# Designing a minibinder for a YCII-related domain-containing protein

A tyrosine set between two prolines marks the site on this target, a YCII-related domain-containing protein. Its loop leads into an arginine-rich helix, beside a patch of largely nonpolar side chains.

Target sequence: MTRFLITYHGMPYPEREVIEPLRRALREWTEKSLGSALVDFGTPLLLGGQLSDGQATDAVQIDGYTIIEARDLADARALLADHPYLARGGTIQINECVEL

Starting binder, 94 residues: GRTISLRDTETGNKFIFRFDENGNFEYATIINGDDVVISKSAKEISSRMSPEGKRPLLFYLLMFREADPDSPASQRIIEAIEDILYADEDDDDN

All structures and binding changes here come from computer prediction, not experiment. Each variant is compared with the working design, the best so far, and replaces it only if predicted to bind better.

## Around the target's Tyr13 and Ile19

Honestly, L62Y looks like a step backward in the prediction. Leu62, in the binder's second helix, nestles against the target's Ile19, Leu22 and Tyr85. Tyrosine keeps those neighbors and reaches the target's Met11, while binder Leu61 gains a backbone hydrogen bond to Arg23. The added contacts do not pay, perhaps because the ring fits this greasy spot poorly.

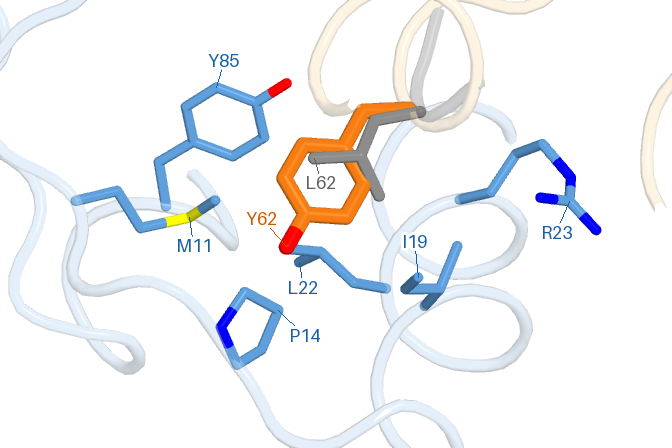
L62Y near the target's Met11, Ile19, Leu22 and Tyr85, with the old side chain gray, the new one orange and target residues blue. Only one of the repeated predictions is pictured each time, with dashes for its possible hydrogen bonds; the text goes by what most predictions agree on, which may be fewer bonds.

With Y86F, the binder is expected to bind about as strongly. Tyr86, in its third helix, lies along the target from Tyr13 to Ile19 and hydrogen-bonds to the Pro14 backbone. Phenylalanine loses Pro14 but keeps the other contacts, suggesting that the ring matters more than its hydroxyl.

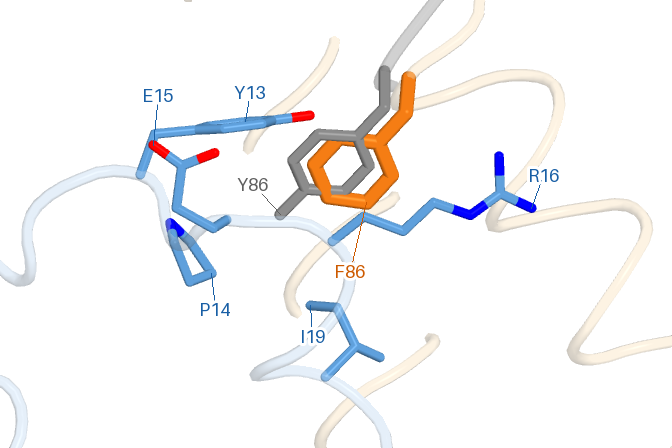
Y86F beside the target's Tyr13, Pro14, Arg16 and Ile19.

L58V seems inconsequential for predicted binding. Like leucine, the smaller valine rests against the target's Tyr13 and Pro14 from the second helix. Binder Leu85 loses its backbone hydrogen bond to Tyr13 at no evident cost.

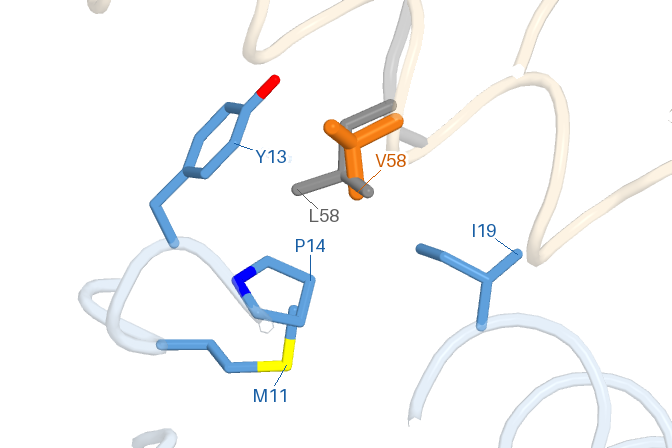
L58V next to the target's Tyr13 and Pro14.

Following F59R and L85W together, the complex shows severely impaired predicted binding, and the binder cannot be placed reliably. Its Phe59 had met the target's Met11, Asp63 and Tyr85, and its Leu85 had touched Tyr13. A charge in a largely nonpolar patch could be responsible, as could tryptophan's bulk.

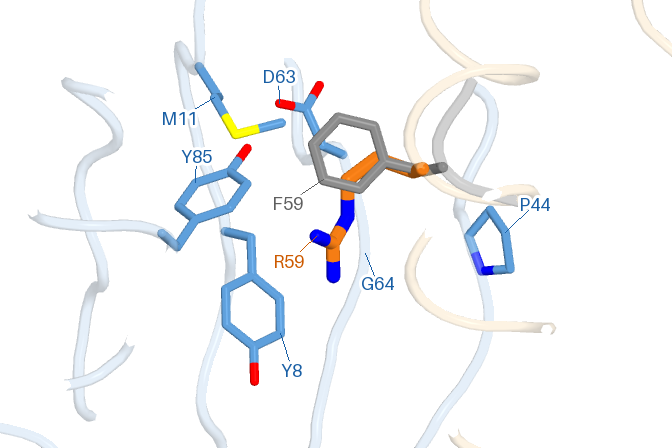
F59R near the target's Met11, Asp63 and Tyr85.

Assessed with L62S, the modelled binder falls far behind the working design and has no dependable orientation. Small, polar serine probably cannot cover the target's Ile19, Leu22 and Tyr85 as leucine does.

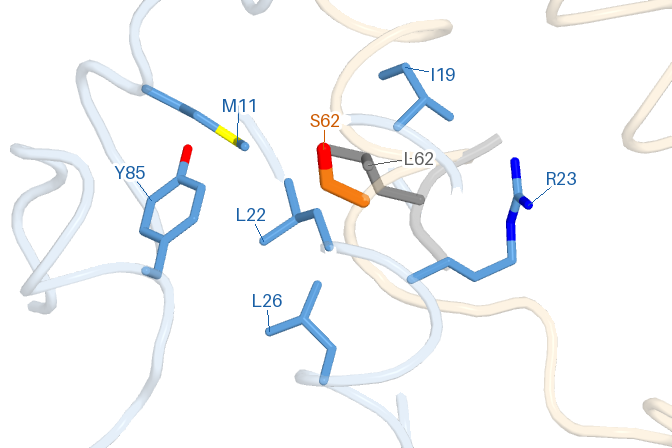
L62S facing the target's Ile19, Leu22 and Tyr85.

L61M looks like a wash in the model. Both side chains reach the target's Ile19 from the second helix, so either flexible hydrophobe appears adequate. The starting sequence remains the working design.

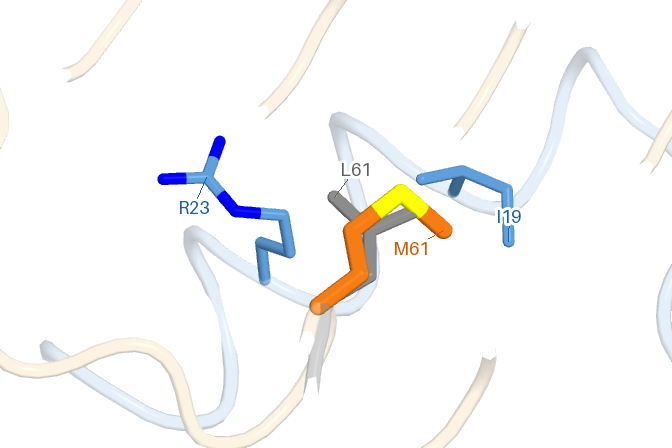
L61M beside the target's Ile19 and Arg23.

## The target's helical arginines

If the binder takes F64W and P69E, it is predicted to bind more strongly. In the loop after its second helix, Phe64 only grazes the target's Arg23, and Pro69 only grazes Arg27. Trp64 lies against Arg23 and makes a backbone hydrogen bond to Arg27, while Glu69 forms salt bridges with Arg23 and Arg24. A broad ring and a carboxylate both suit arginine, though their shares cannot be separated. Both enter the working design.

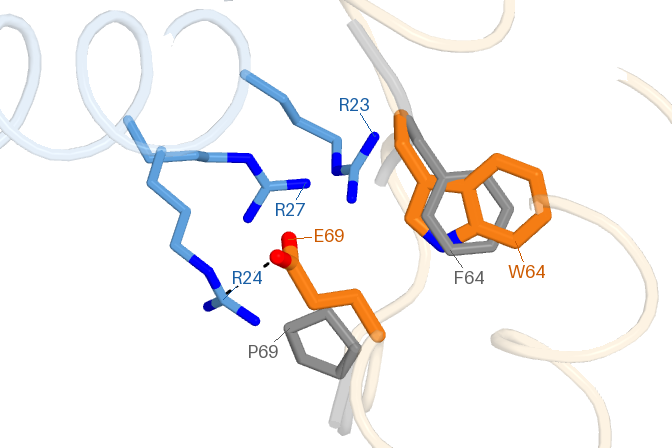
F64W and P69E by the target's Arg23, Arg24 and Arg27.

E82D, placed in this new working design, seems unfavorable to predicted binding. The third-helix salt bridge to the target's Arg16 survives, but binder Asp70 loses its bridge to Arg24. The shorter acid may need a small shift of the binder to reach its partner.

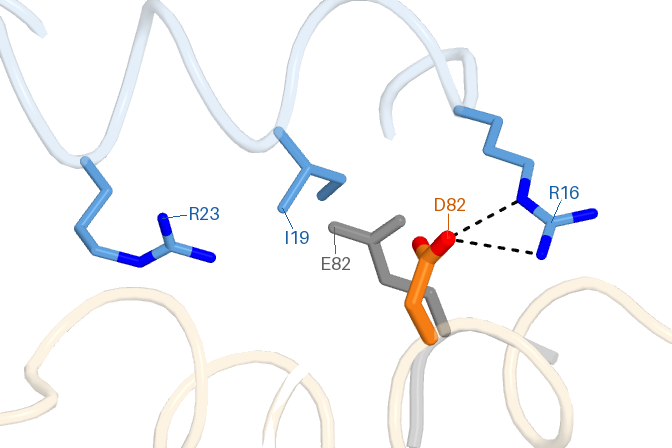
E82D near the target's Arg16, Ile19 and Arg23.

Following E66Q, the modelled complex shows impaired binding. The binder's loop residue Glu66 just brushes the target's Arg27, and glutamine makes no lasting contact. Binder Glu69 switches from Arg24 to Arg27, and binder Arg65 loses a hydrogen bond to the Gly42 backbone. Removing negative charge near the arginines may weaken attraction even without a direct salt bridge.

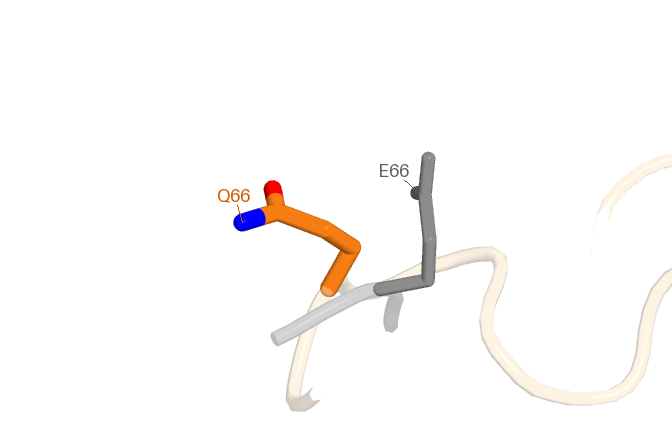
E66Q, with no target residue close enough to be drawn.

## The nonpolar patch and its rim

Assessed together, L62W and E69Y leave the binder far below the working design in predicted binding. Trp62 gives up the target's Ile19 and picks up Met11 and Tyr85. Tyr69 touches Arg23 and hydrogen-bonds to the target's Glu20, but cannot keep glutamate's salt bridges. Crowding, lost charge or both may be at fault.

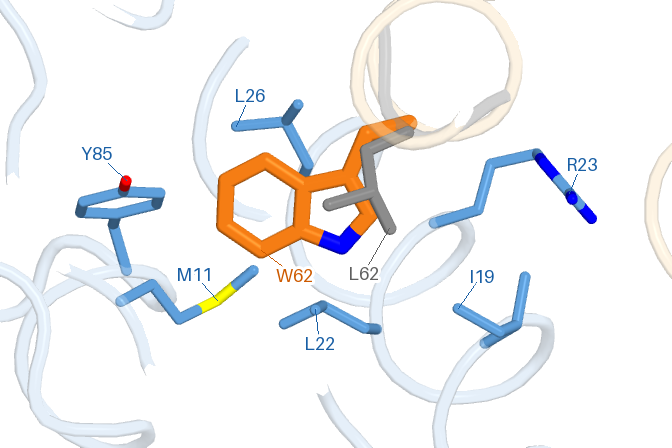
L62W among the target's Met11, Ile19, Leu22 and Tyr85.

F59Y looks like a step backward computationally. Binder Tyr59 gains a hydrogen bond to the target's Tyr85 but loses Met11, and the binder's loop gives up its links to Gly42 and Arg24. Accommodating the hydroxyl may displace a ring that already fits.

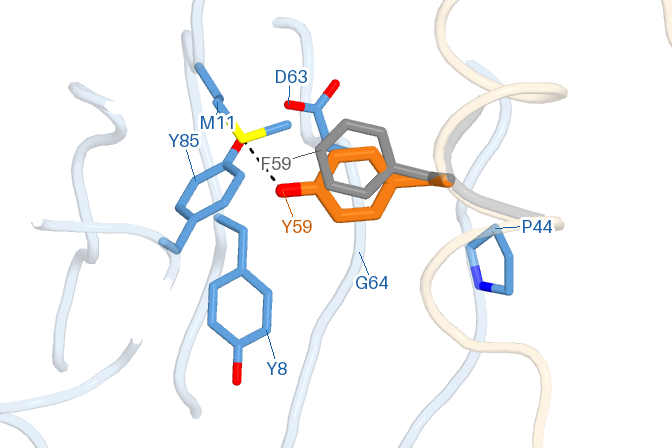
F59Y near the target's Met11, Pro44, Asp63 and Tyr85.

Given L61K and D70A, the binder is expected to bind much less strongly, and no trustworthy complex emerges. Lysine replaces a hydrophobic partner for the target's Ile19, and alanine removes a salt bridge to Arg24. Both make the binder more positive opposite an arginine-rich helix, a plausible shared cause.

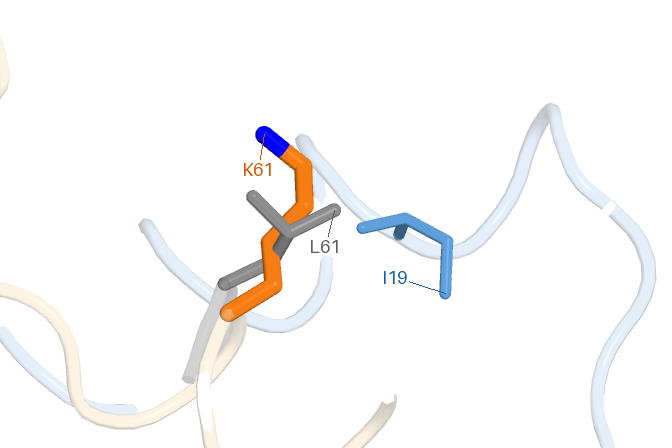
L61K beside the target's Ile19.

L62M with E82D seems strongly unfavorable to predicted binding. Binder Met62 keeps the target's Ile19 and Leu22 and adds Met11, and Asp82 still pairs with Arg16, but the binder's loop loses hydrogen bonds to Arg27 and Gly42. E82D alone costs less, so methionine probably adds to the harm. Leucine's compact, branched shape seems to matter as well as its hydrophobicity.

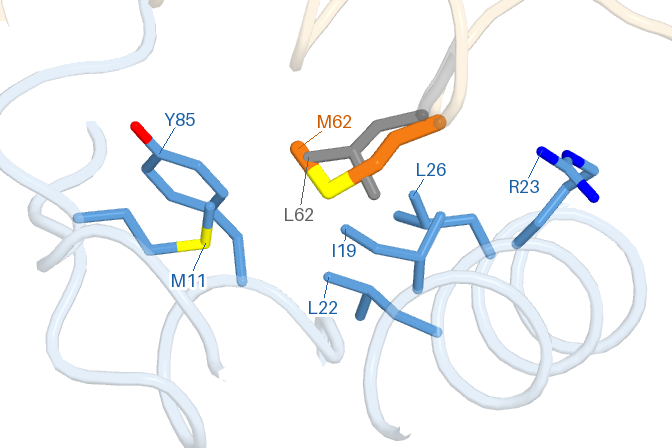
L62M near the target's Met11, Ile19 and Leu22.

## The target's Arg16 and the Tyr13 loop

Following Y86E, predicted binding is greatly impaired. Binder Glu86 touches only the target's Arg16, abandoning Tyr13, Pro14, Glu15 and Ile19. Since phenylalanine is tolerated, the missing ring is the likely cause, perhaps compounded by repulsion from Glu15.

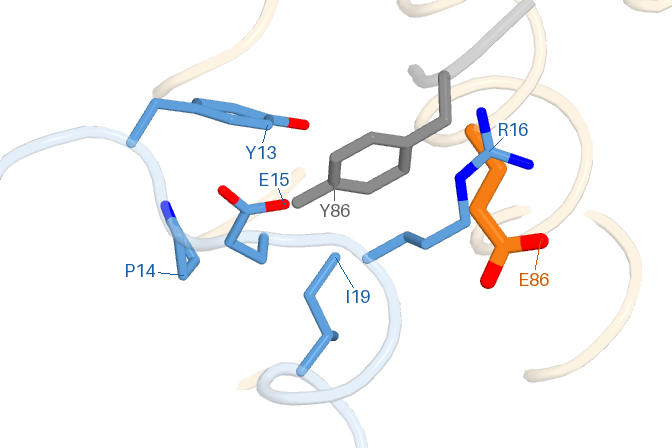
Y86E along the target's Tyr13, Pro14, Glu15, Arg16 and Ile19.

Assessed with E82Y and D83H, the modelled binder badly underperforms the working design. Both third-helix acids had formed salt bridges with the target's Arg16. Tyr82 now leans on Arg16 and Ile19, while His83 has no steady partner. Nonpolar contact apparently cannot replace that charge pairing, though neither substitution is tested alone.

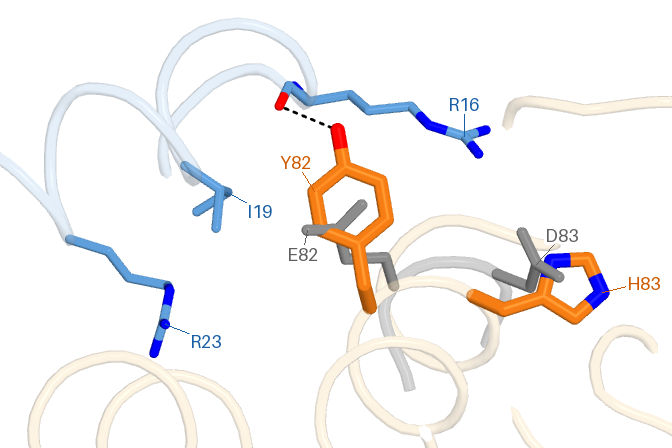
E82Y and D83H near the target's Arg16 and Ile19.

Honestly, L58W looks like a large step backward, with the prediction unable to settle on a complex. Leucine and valine both fit against the target's Tyr13 and Pro14, so tryptophan is probably too big for the space.

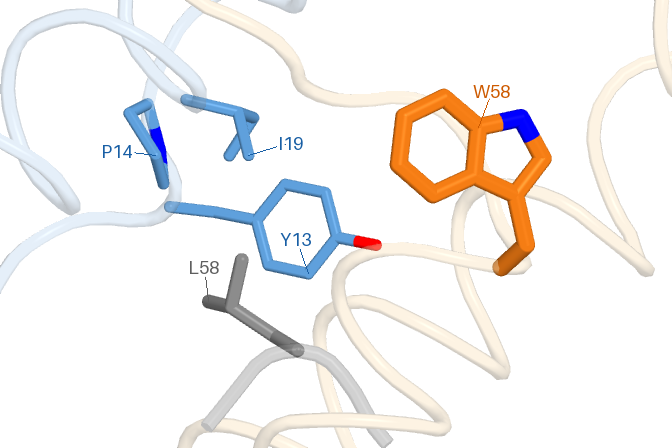
L58W, laid onto the earlier design's pose, by the target's Tyr13, Pro14 and Ile19.

## The target's Pro44–Leu46 loop

With P56L, the binder is predicted to bind more strongly. Position 56, in the second helix, touches the target's Leu46 before and after. Binder Arg7 and Thr9 now join it there, and binder Tyr60 meets Pro44. Leucine may offer a better nonpolar surface or a more regular helix than proline. The gain comes despite lost bonds to Gly42 and Arg24, so those are probably dispensable. The substitution is kept.

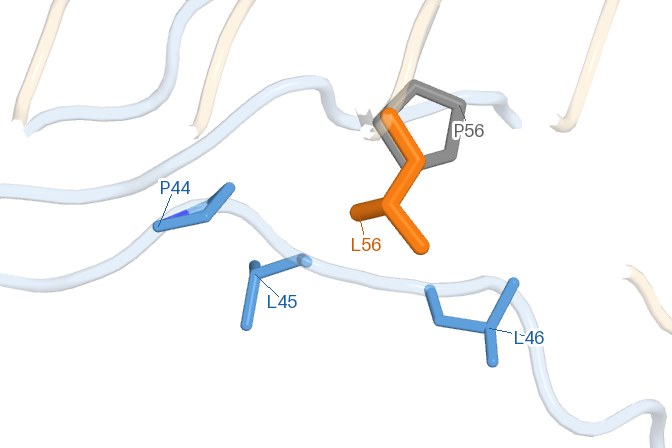
P56L next to the target's Pro44, Leu45 and Leu46.

## What the target wants

The best design combines P56L, F64W and P69E. It has a confidently modelled interface and is predicted to bind far better than the start.

Final sequence: GRTISLRDTETGNKFIFRFDENGNFEYATIINGDDVVISKSAKEISSRMSPEGKRLLLFYLLMWREADEDSPASQRIIEAIEDILYADEDDDDN

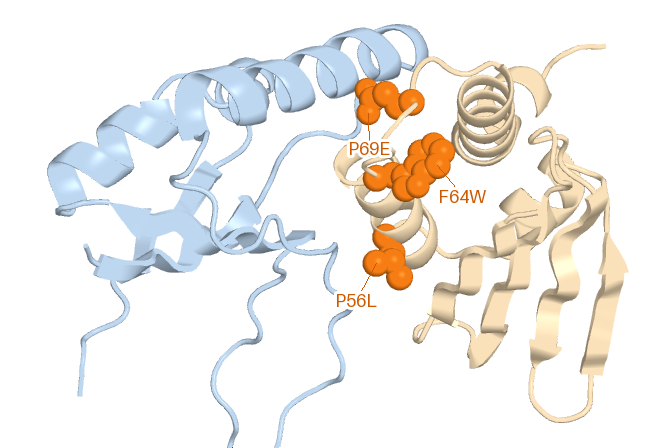
The final complex, with the target pale blue, the binder pale orange and side chains that differ from the start as orange spheres.

The predictions favor a closely fitted nonpolar center on the binder's second helix: leucine at 56 against the target's Leu46, phenylalanine at 59 against Met11 and Tyr85, and leucine at 62 against Leu22 and Tyr85. Position 58 accepts leucine or valine, and 61 accepts leucine or methionine. In the third helix, position 86 needs an aromatic ring along the Tyr13 loop, with the hydroxyl optional.

Around that center, they favor acids facing the target's arginines: Glu82 and Asp83 toward Arg16, and Glu66 and Glu69, accompanied by Trp64, toward Arg23 and Arg27. They disfavor large rings at 58 or 62, serine at 62, a hydroxyl on ring 59, a shorter acid at 82, and loss of negative charge near the arginine-rich helix. Extra contacts are a poor guide on their own, since several variants gain them and still lose predicted affinity.